Q: The target is a DUF4252 domain-containing protein from the Bacteroidota/Chlorobiota group: MKILSFLFLMSFFALKDSHPIFQKHQNIIQEAKDVFLYEVSEQPIASKQHKKDVEYIGDYEVLKALKITSDDAQNLKSVVLDEKNYIKDKKTCPMLGKYAIKFAKDKHYIALIVSSNTCEKVSVFSSEKSVNKQFHDLAAPNSIHQTLEKITGSSDK

The starting minibinder is: NKISFEELKEILLIVLTKMLEIIKKLKKNKKGKDPFGDELIIQVSGLIEKVENATPGQKDEILISAKAIFSTYLVYLDEVEDEDDN

Backbone model:
């Protein structure tokens, strides 16, 4: 058995093009030309109840667009892609919407609805329907909330 | 109107318990996987436990949570209805 054949096979296993949350679409976040940050409603609103003159990200009403720097945008990309933020254990608390982070590359987008810090969860809405999912649980603490608190100044010290 | 905190807990537990029963029934009749329904059962069950153990100082917290749960439940009902239409 040639050592080179084993190294080649090990290279295939190491060359994943799939994120556990965003699957093969993580490049929409990595290469996003535009990064937007919003405050959103605490409650989701069923699509049949959406008003034409109101902006929504997934089921959540956009309340306010927040200004972010290019450094903020880069930090948001990094923390959203960090797999350590996402846990398998299910939290029983209800999700209260707080922020939305939207990554856009051309006509493709991935948006995360990020909860308040009382129940650390995200919901994902995307042009790529395969990654749409209500509720991923986040670690407590997690760098996504820490970064958002730093950007918004909403941290409790 | 003026209801006591203990009356509020009793009303919330009745409504949340009925909601949980309805979600479980909808999931039982649904074909295939229903991860949204699974997560909603977890969240509603968690809020029931939180309300059962709540003190008066937690009133605002449990009301905000109940409002979010009701809104999420309405989203779930809407999605279940759309699946039946398709």
């Amino acid at each position: 058995m040639k050592i080179l054949s084993f190294l080649f096979l090990m290279s295939f296993f190491a060359l994943k093009d799939s994120h556990p949350i965003f699957q093969k679409h993580q490049n929409i976040i990595q290469e996003a030309k535009d990064v937007f940050l919003y405050e959103v409603s605490e409650q989701p609103i069923a699509s049949k109840q959406h008003k034409k003159d109101v902006e929504y990200i997934g089921d959540y009403e956009v309340l306010k667009a927040l200004k972010i720097t290019s450094d903020d945008a880069q930090n948001l990309k990094s923390v959203v892609l960090d797999e350590k933020n996402y846990i398998k254990d299910k939290k029983t608390c209800p999700m209260l919407g707080k922020y939305a982070i939207k990554f856009a590359k051309d006509k493709h987008y991935i948006a995360l609805i990020v909860s308040s810090n009382t129940c650390e969860k995200v919901s994902v809405f995307s042009s790529e329907k395969s990654v749409n999912k209500q509720f991923h649980d986040l670690a407590a603490p997690n760098s996504i909330h820490q970064t958002l608190e730093k950007i918004t100044g909403s941290s409790d010290k | 109107n003026k209801i006591s905190f203990e009356e509020l807990k009793e009303i919330l537990l009745i409504v949340l318990t009925k909601m949980l029963e309805i979600i479980k029934k909808l999931k039982k009749n649904k074909k295939g996987k229903d991860p949204f329904g699974d997560e909603l059962i977890i969240q509603v069950s968690g809020l029931i436990e939180k309300v059962e153990n709540a003190t008066p100082g937690q009133k605002d917290e449990i009301l905000i949570s109940a409002k979010a749960i009701f809104s999420t439940y309405l989203v779930y009902l809407d999605e279940v209805e759309d699946e039946d239409d398709n």

Where do they meet?

A: The binder's second helix lies against target Lys90 to Met95 and Phe135. Its third covers target Pro94, Leu96 and Gln43 to Lys48. All structures and outcomes here come from computed predictions, not measurements.

Q: Assume binder Gln43 goes to Ser and Leu74 to Tyr. Is binding predicted to drop?

A: No, it's predicted to stay level. Gln43 rests on target Pro94 and hydrogen-bonds to the Met95 backbone, while Ser only grazes that loop. Binder Ala68 gains contact with Pro94, perhaps compensating. Position 74 still just brushes target Ala46.

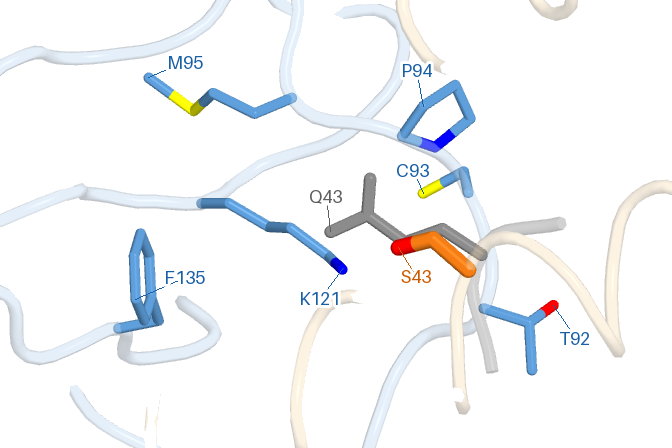
Gln43 to Ser near target Pro94 and Met95, with the old side chain gray, the new orange and target residues blue. The close-ups each come from a single predicted structure, whose polar contacts are dashed; some don't hold up in repeat predictions, and the text doesn't count them.

Q: Is the candidate with Phe36 to Ile, Ile42 to Met, Val75 to Thr and Asp82 to Glu predicted to bind better?

A: No, worse. Position 36 trades target Phe135 for Lys133, 42 loses Thr92, and 75 trades Ile45 for Asp59. Salt bridges to target Lys48 and Lys90 also vanish. Any of these could contribute.

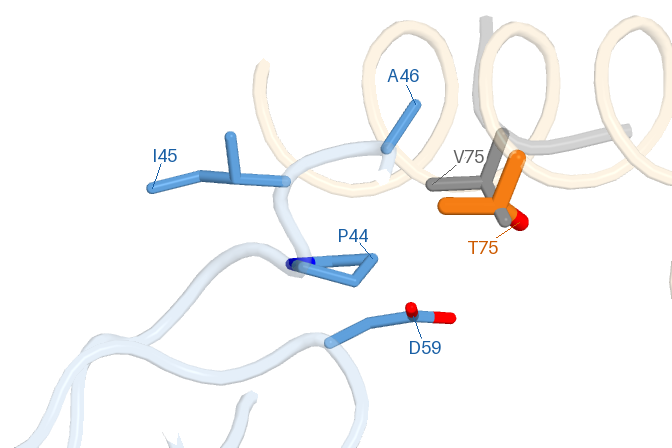
Val75 to Thr beside target Pro44, Ile45, Ala46 and Asp59.

Q: Do Gln43 to Thr and Ile64 to Leu weaken or strengthen binding?

A: They strengthen predicted binding, making this the current lead. Thr43 keeps target Pro94 without the hydrogen bond, and Leu64 keeps target Leu96. These contacts don't explain the gain.

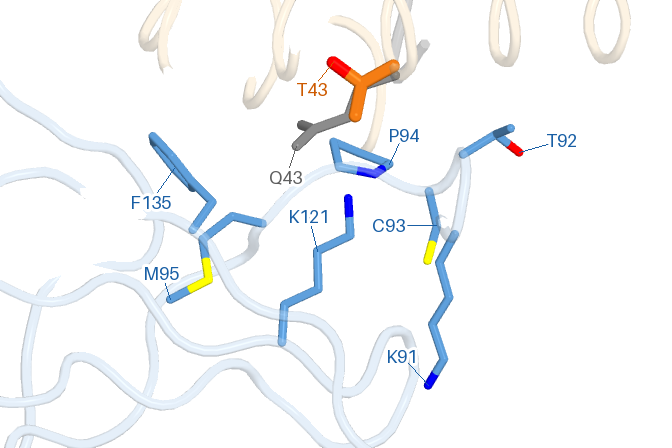
Gln43 to Thr beside target Thr92, Pro94 and Met95.

Q: Is Ser71 to Thr with Thr72 to Ile stronger than the current lead?

A: No, it's predicted weaker. Thr71 adds a hydrogen bond to target Gln43 but leaves Pro44, which Ile72 now covers. Two enlarged, branched neighbors may fit the helix poorly.

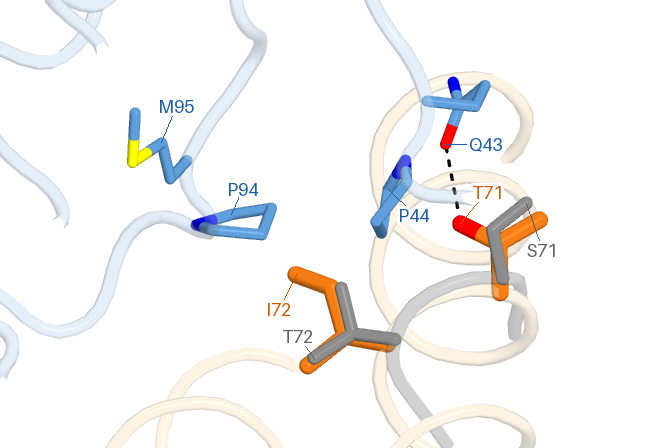
Ser71 to Thr and Thr72 to Ile near target Gln43 and Pro44.

Q: Estimate whether Ser71 to Pro with Glu81 to Asn improves, impairs or maintains binding.

A: It likely impairs predicted binding. Pro71 loses target Pro44, and Asn81 loses the Lys48 salt bridge. Binder residues 64, 65 and 67 also lose contacts, perhaps because proline distorts the helix.

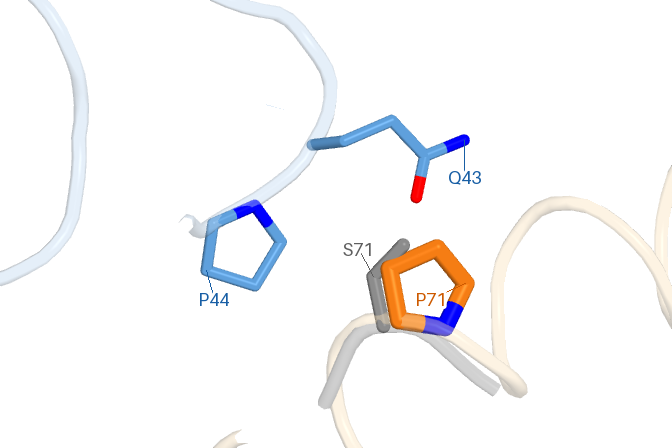
Ser71 to Pro beside target Gln43 and Pro44.

Q: Suppose Leu64 and Ser71 both become Phe, with Leu74 to Arg and Glu79 to Ala. Does predicted binding drop?

A: Yes. Ala79 forfeits the current lead's salt bridge to target Lys133. Both rings keep their predecessors' partners, and Arg74 stays marginal, but binder Thr43 and Ile69 leave target Pro94, possibly displaced by the added bulk.

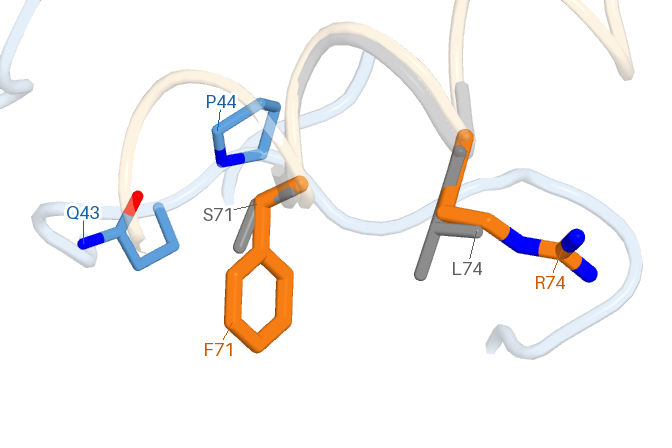
Ser71 to Phe and Leu74 to Arg, with target Gln43 and Pro44.

Q: Is Phe5 to Leu, Thr55 to Val, Leu74 to Lys and Asp78 to Ser predicted to give a better binder?

A: Yes, and all four carry forward. Ser78 gives up Asp's hydrogen bond to target Ser47 and salt bridge to Lys48, while the other three have no lasting target contact. The interface offers no clear reason for the gain.

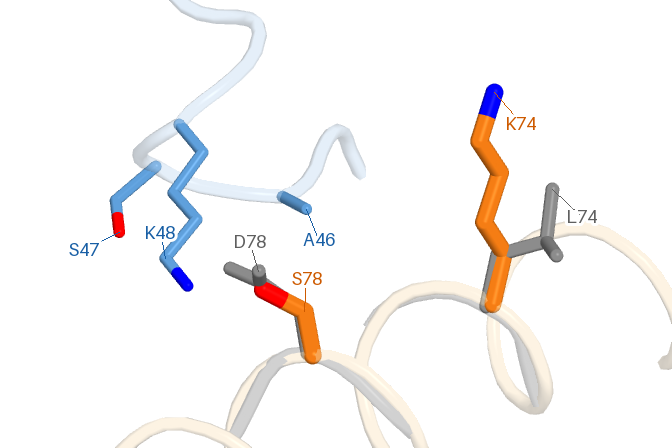
Asp78 to Ser and Leu74 to Lys near target Ala46, Ser47 and Lys48.

Q: Do Gly46 to Leu, Leu64 to Ala, Glu79 to Lys and Glu81 to Lys weaken or strengthen binding?

A: They sharply weaken predicted binding, leaving no reliable pose. Plausibly, the new lysines repel target Lys133 and Lys48, Ala64 uncovers Leu96, or Leu46 crowds Thr92.

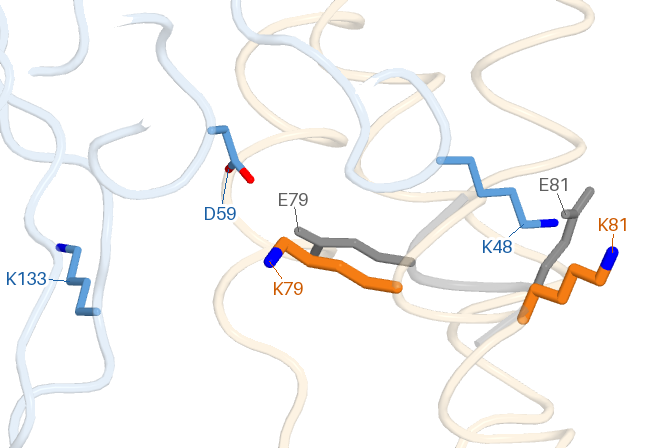
Glu79 to Lys and Glu81 to Lys, with target Lys48, Asp59 and Lys133.

Q: Is the candidate with Glu39 to Arg, Ala68 to Met, Ser71 to Gly and Glu81 to Gln stronger than the current lead?

A: No, it's predicted far weaker, with no trustworthy placement. In the current lead, Glu39 pairs with target Lys121, Ala68 sits on Pro94, and Ser71 on Gln43 and Pro44. Charge reversal, crowding or a looser helix could each matter.

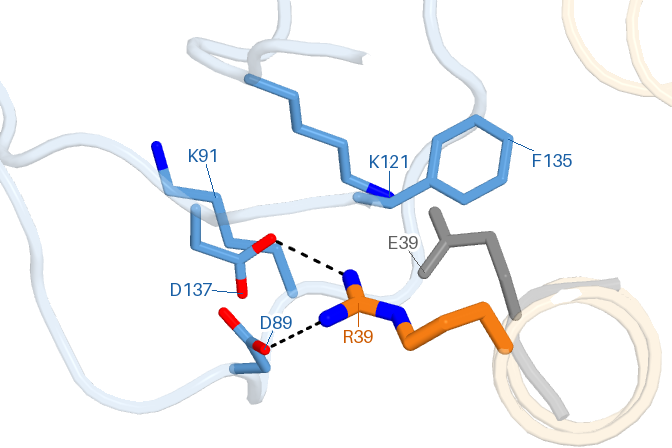
Glu39 to Arg near target Lys121, Phe135 and Asp137.

Q: How would you estimate the effect of Ile42 to Thr with Ala68 to His?

A: Predicted binding is greatly impaired. Thr42 keeps target Thr92 but loses Lys90. His68 reaches beyond Pro94, hydrogen-bonding to the target backbone at Glu42 and Met95, yet binder Ile69 loses Pro94. The ring may wedge the surfaces apart.

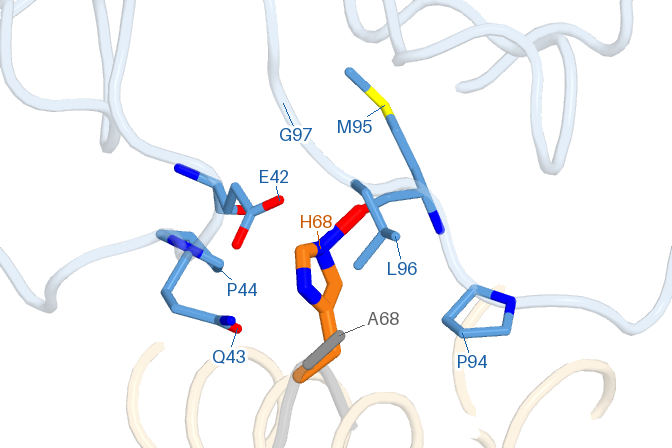
Ala68 to His among target Glu42, Gln43, Pro94 and Met95.

Q: Assume Glu39 to Arg and Leu64 to Met are introduced. Is binding predicted to drop?

A: Yes, steeply. Arg39 keeps target Phe135 and pairs with Asp137, but faces Lys121 with a like charge. Met64 still contacts target Leu96, so the lost Lys121 salt bridge is the likelier cause.

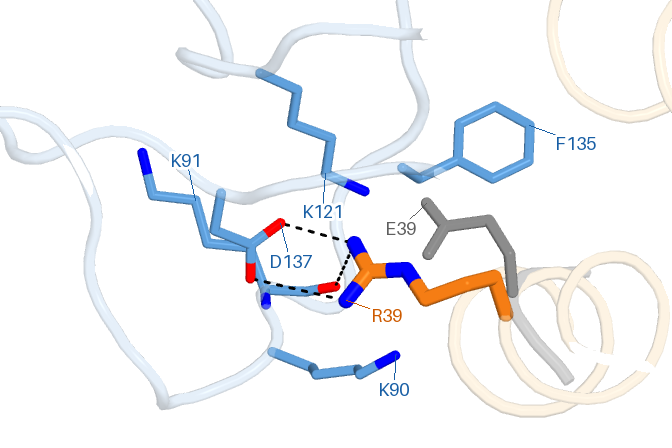
Glu39 to Arg beside target Lys121, Phe135 and Asp137.

Q: Is Glu39 to Gln, Lys67 to Arg, Ala68 to Val and Val75 to Ala predicted to bind better?

A: No, much worse, and the pose becomes uncertain. Neutral Gln39 cannot form a salt bridge with target Lys121. The other mutations resize side chains that meet target Gln43, Pro94 and Pro44 to Ala46, so the cause is unclear.

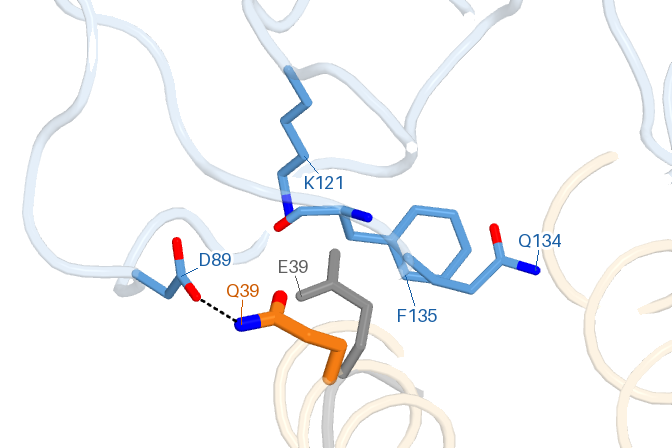
Glu39 to Gln near target Lys121 and Phe135.

Q: Do Ser65 to Ala and Glu81 to Gln weaken or strengthen binding?

A: Neither; predicted binding holds steady. Ala65 meets target Pro94 as Ser does, suggesting the hydroxyl is dispensable. Position 81 only skims target Lys48 either way.

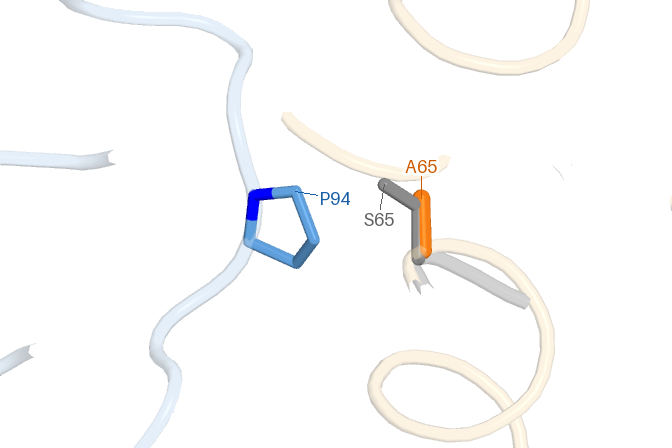
Ser65 to Ala beside target Pro94.

Q: Is Glu21 to Ala with Ser65 to Asp stronger than the current lead?

A: No, it's predicted equivalent. Position 21 stays off the interface, and Asp65 keeps target Pro94, apparently tolerating a charge.

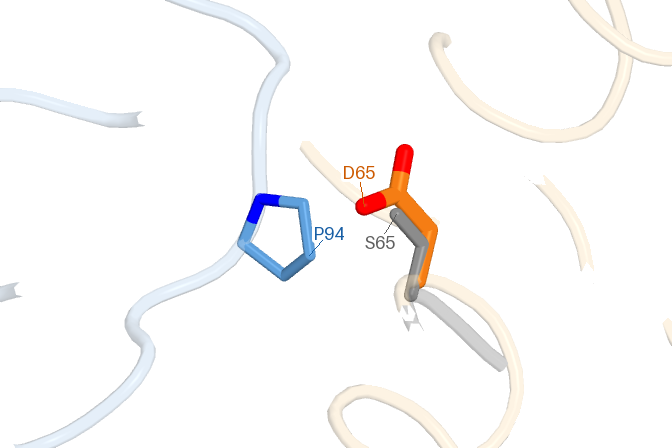
Ser65 to Asp beside target Pro94.

Q: Estimate whether Gly46 to Ala with Lys67 to Met improves, impairs or maintains binding.

A: It likely impairs predicted binding. Ala46 presses on target Thr92, which Gly only grazes, while Met67 mostly loses target Gln43. Either crowding or lost contact could be responsible.

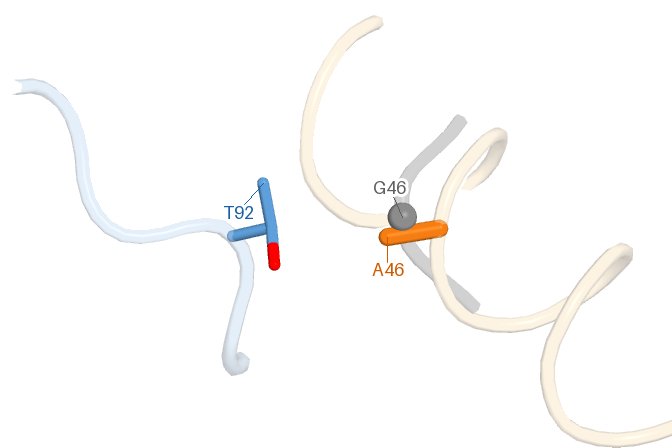
Gly46 to Ala beside target Thr92.

Q: Suppose Thr43 returns to Gln and Ser71 becomes Tyr. Is binding predicted to drop?

A: Yes. Gln43 regains the target Met95 hydrogen bond but loses the current lead's Thr92 contact. Tyr71 additionally reaches target Ile45, and binder Glu39 pairs with Lys90. However, binder Ala68 leaves target Pro94, suggesting the larger side chains disturb the fit.

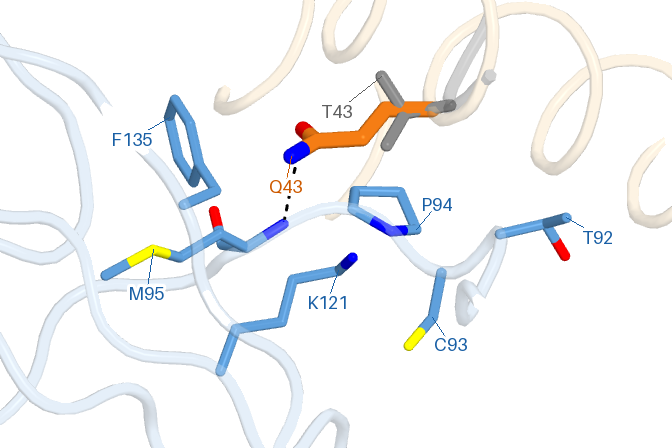
Thr43 to Gln beside target Thr92, Pro94 and Met95.

Q: Is Leu64 to Ile with Glu79 to Asp predicted to bind better?

A: Yes, and it becomes the current lead. Ile64 keeps target Leu96. The shorter Asp79 stops packing against target Lys133 but keeps their salt bridge, and remains near like-charged Asp59. Neither mutation can be credited alone.

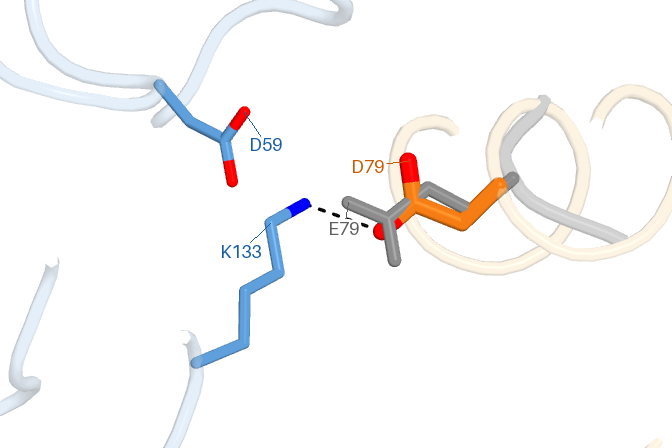
Glu79 to Asp near target Asp59 and Lys133.

Q: Which design is best overall?

A: That last candidate, predicted to bind far better than the start, with a confidently modelled interface: NKISLEELKEILLIVLTKMLEIIKKLKKNKKGKDPFGDELIITVSGLIEKVENAVPGQKDEILISAKAIFSTYKVYLSDVEDEDDN

It carries Phe5 to Leu, Gln43 to Thr, Thr55 to Val, Leu74 to Lys, Asp78 to Ser and Glu79 to Asp.

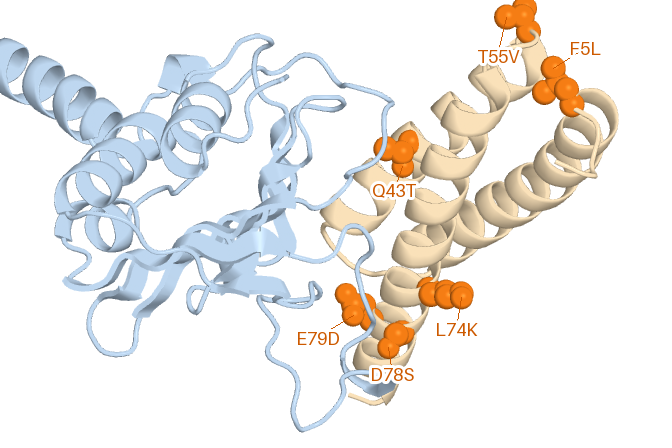
The final complex, target pale blue and binder pale orange, with side chains that differ from the start as orange spheres.

Q: What does this target want from a binder?

A: The predictions favor compact packing around target Pro94, from binder Thr43, Ala68, Ile69 and Ser, Ala or Asp at 65, with small Ser71 against target Gln43 and Pro44. They favor hydrophobic side chains elsewhere: Phe36 on target Phe135, Ile42 on Lys90 and Thr92, Ile or Leu64 on Leu96, and Val75 on Pro44 to Ala46. Acids at binder 39, 79 and 82 suit target Lys121, Lys133 and Lys48.

They disfavor removing those acids, replacing Lys67, or enlarging binder positions 46, 68 and 71, even for extra contacts. Since mutations always come in groups, each preference is an inference.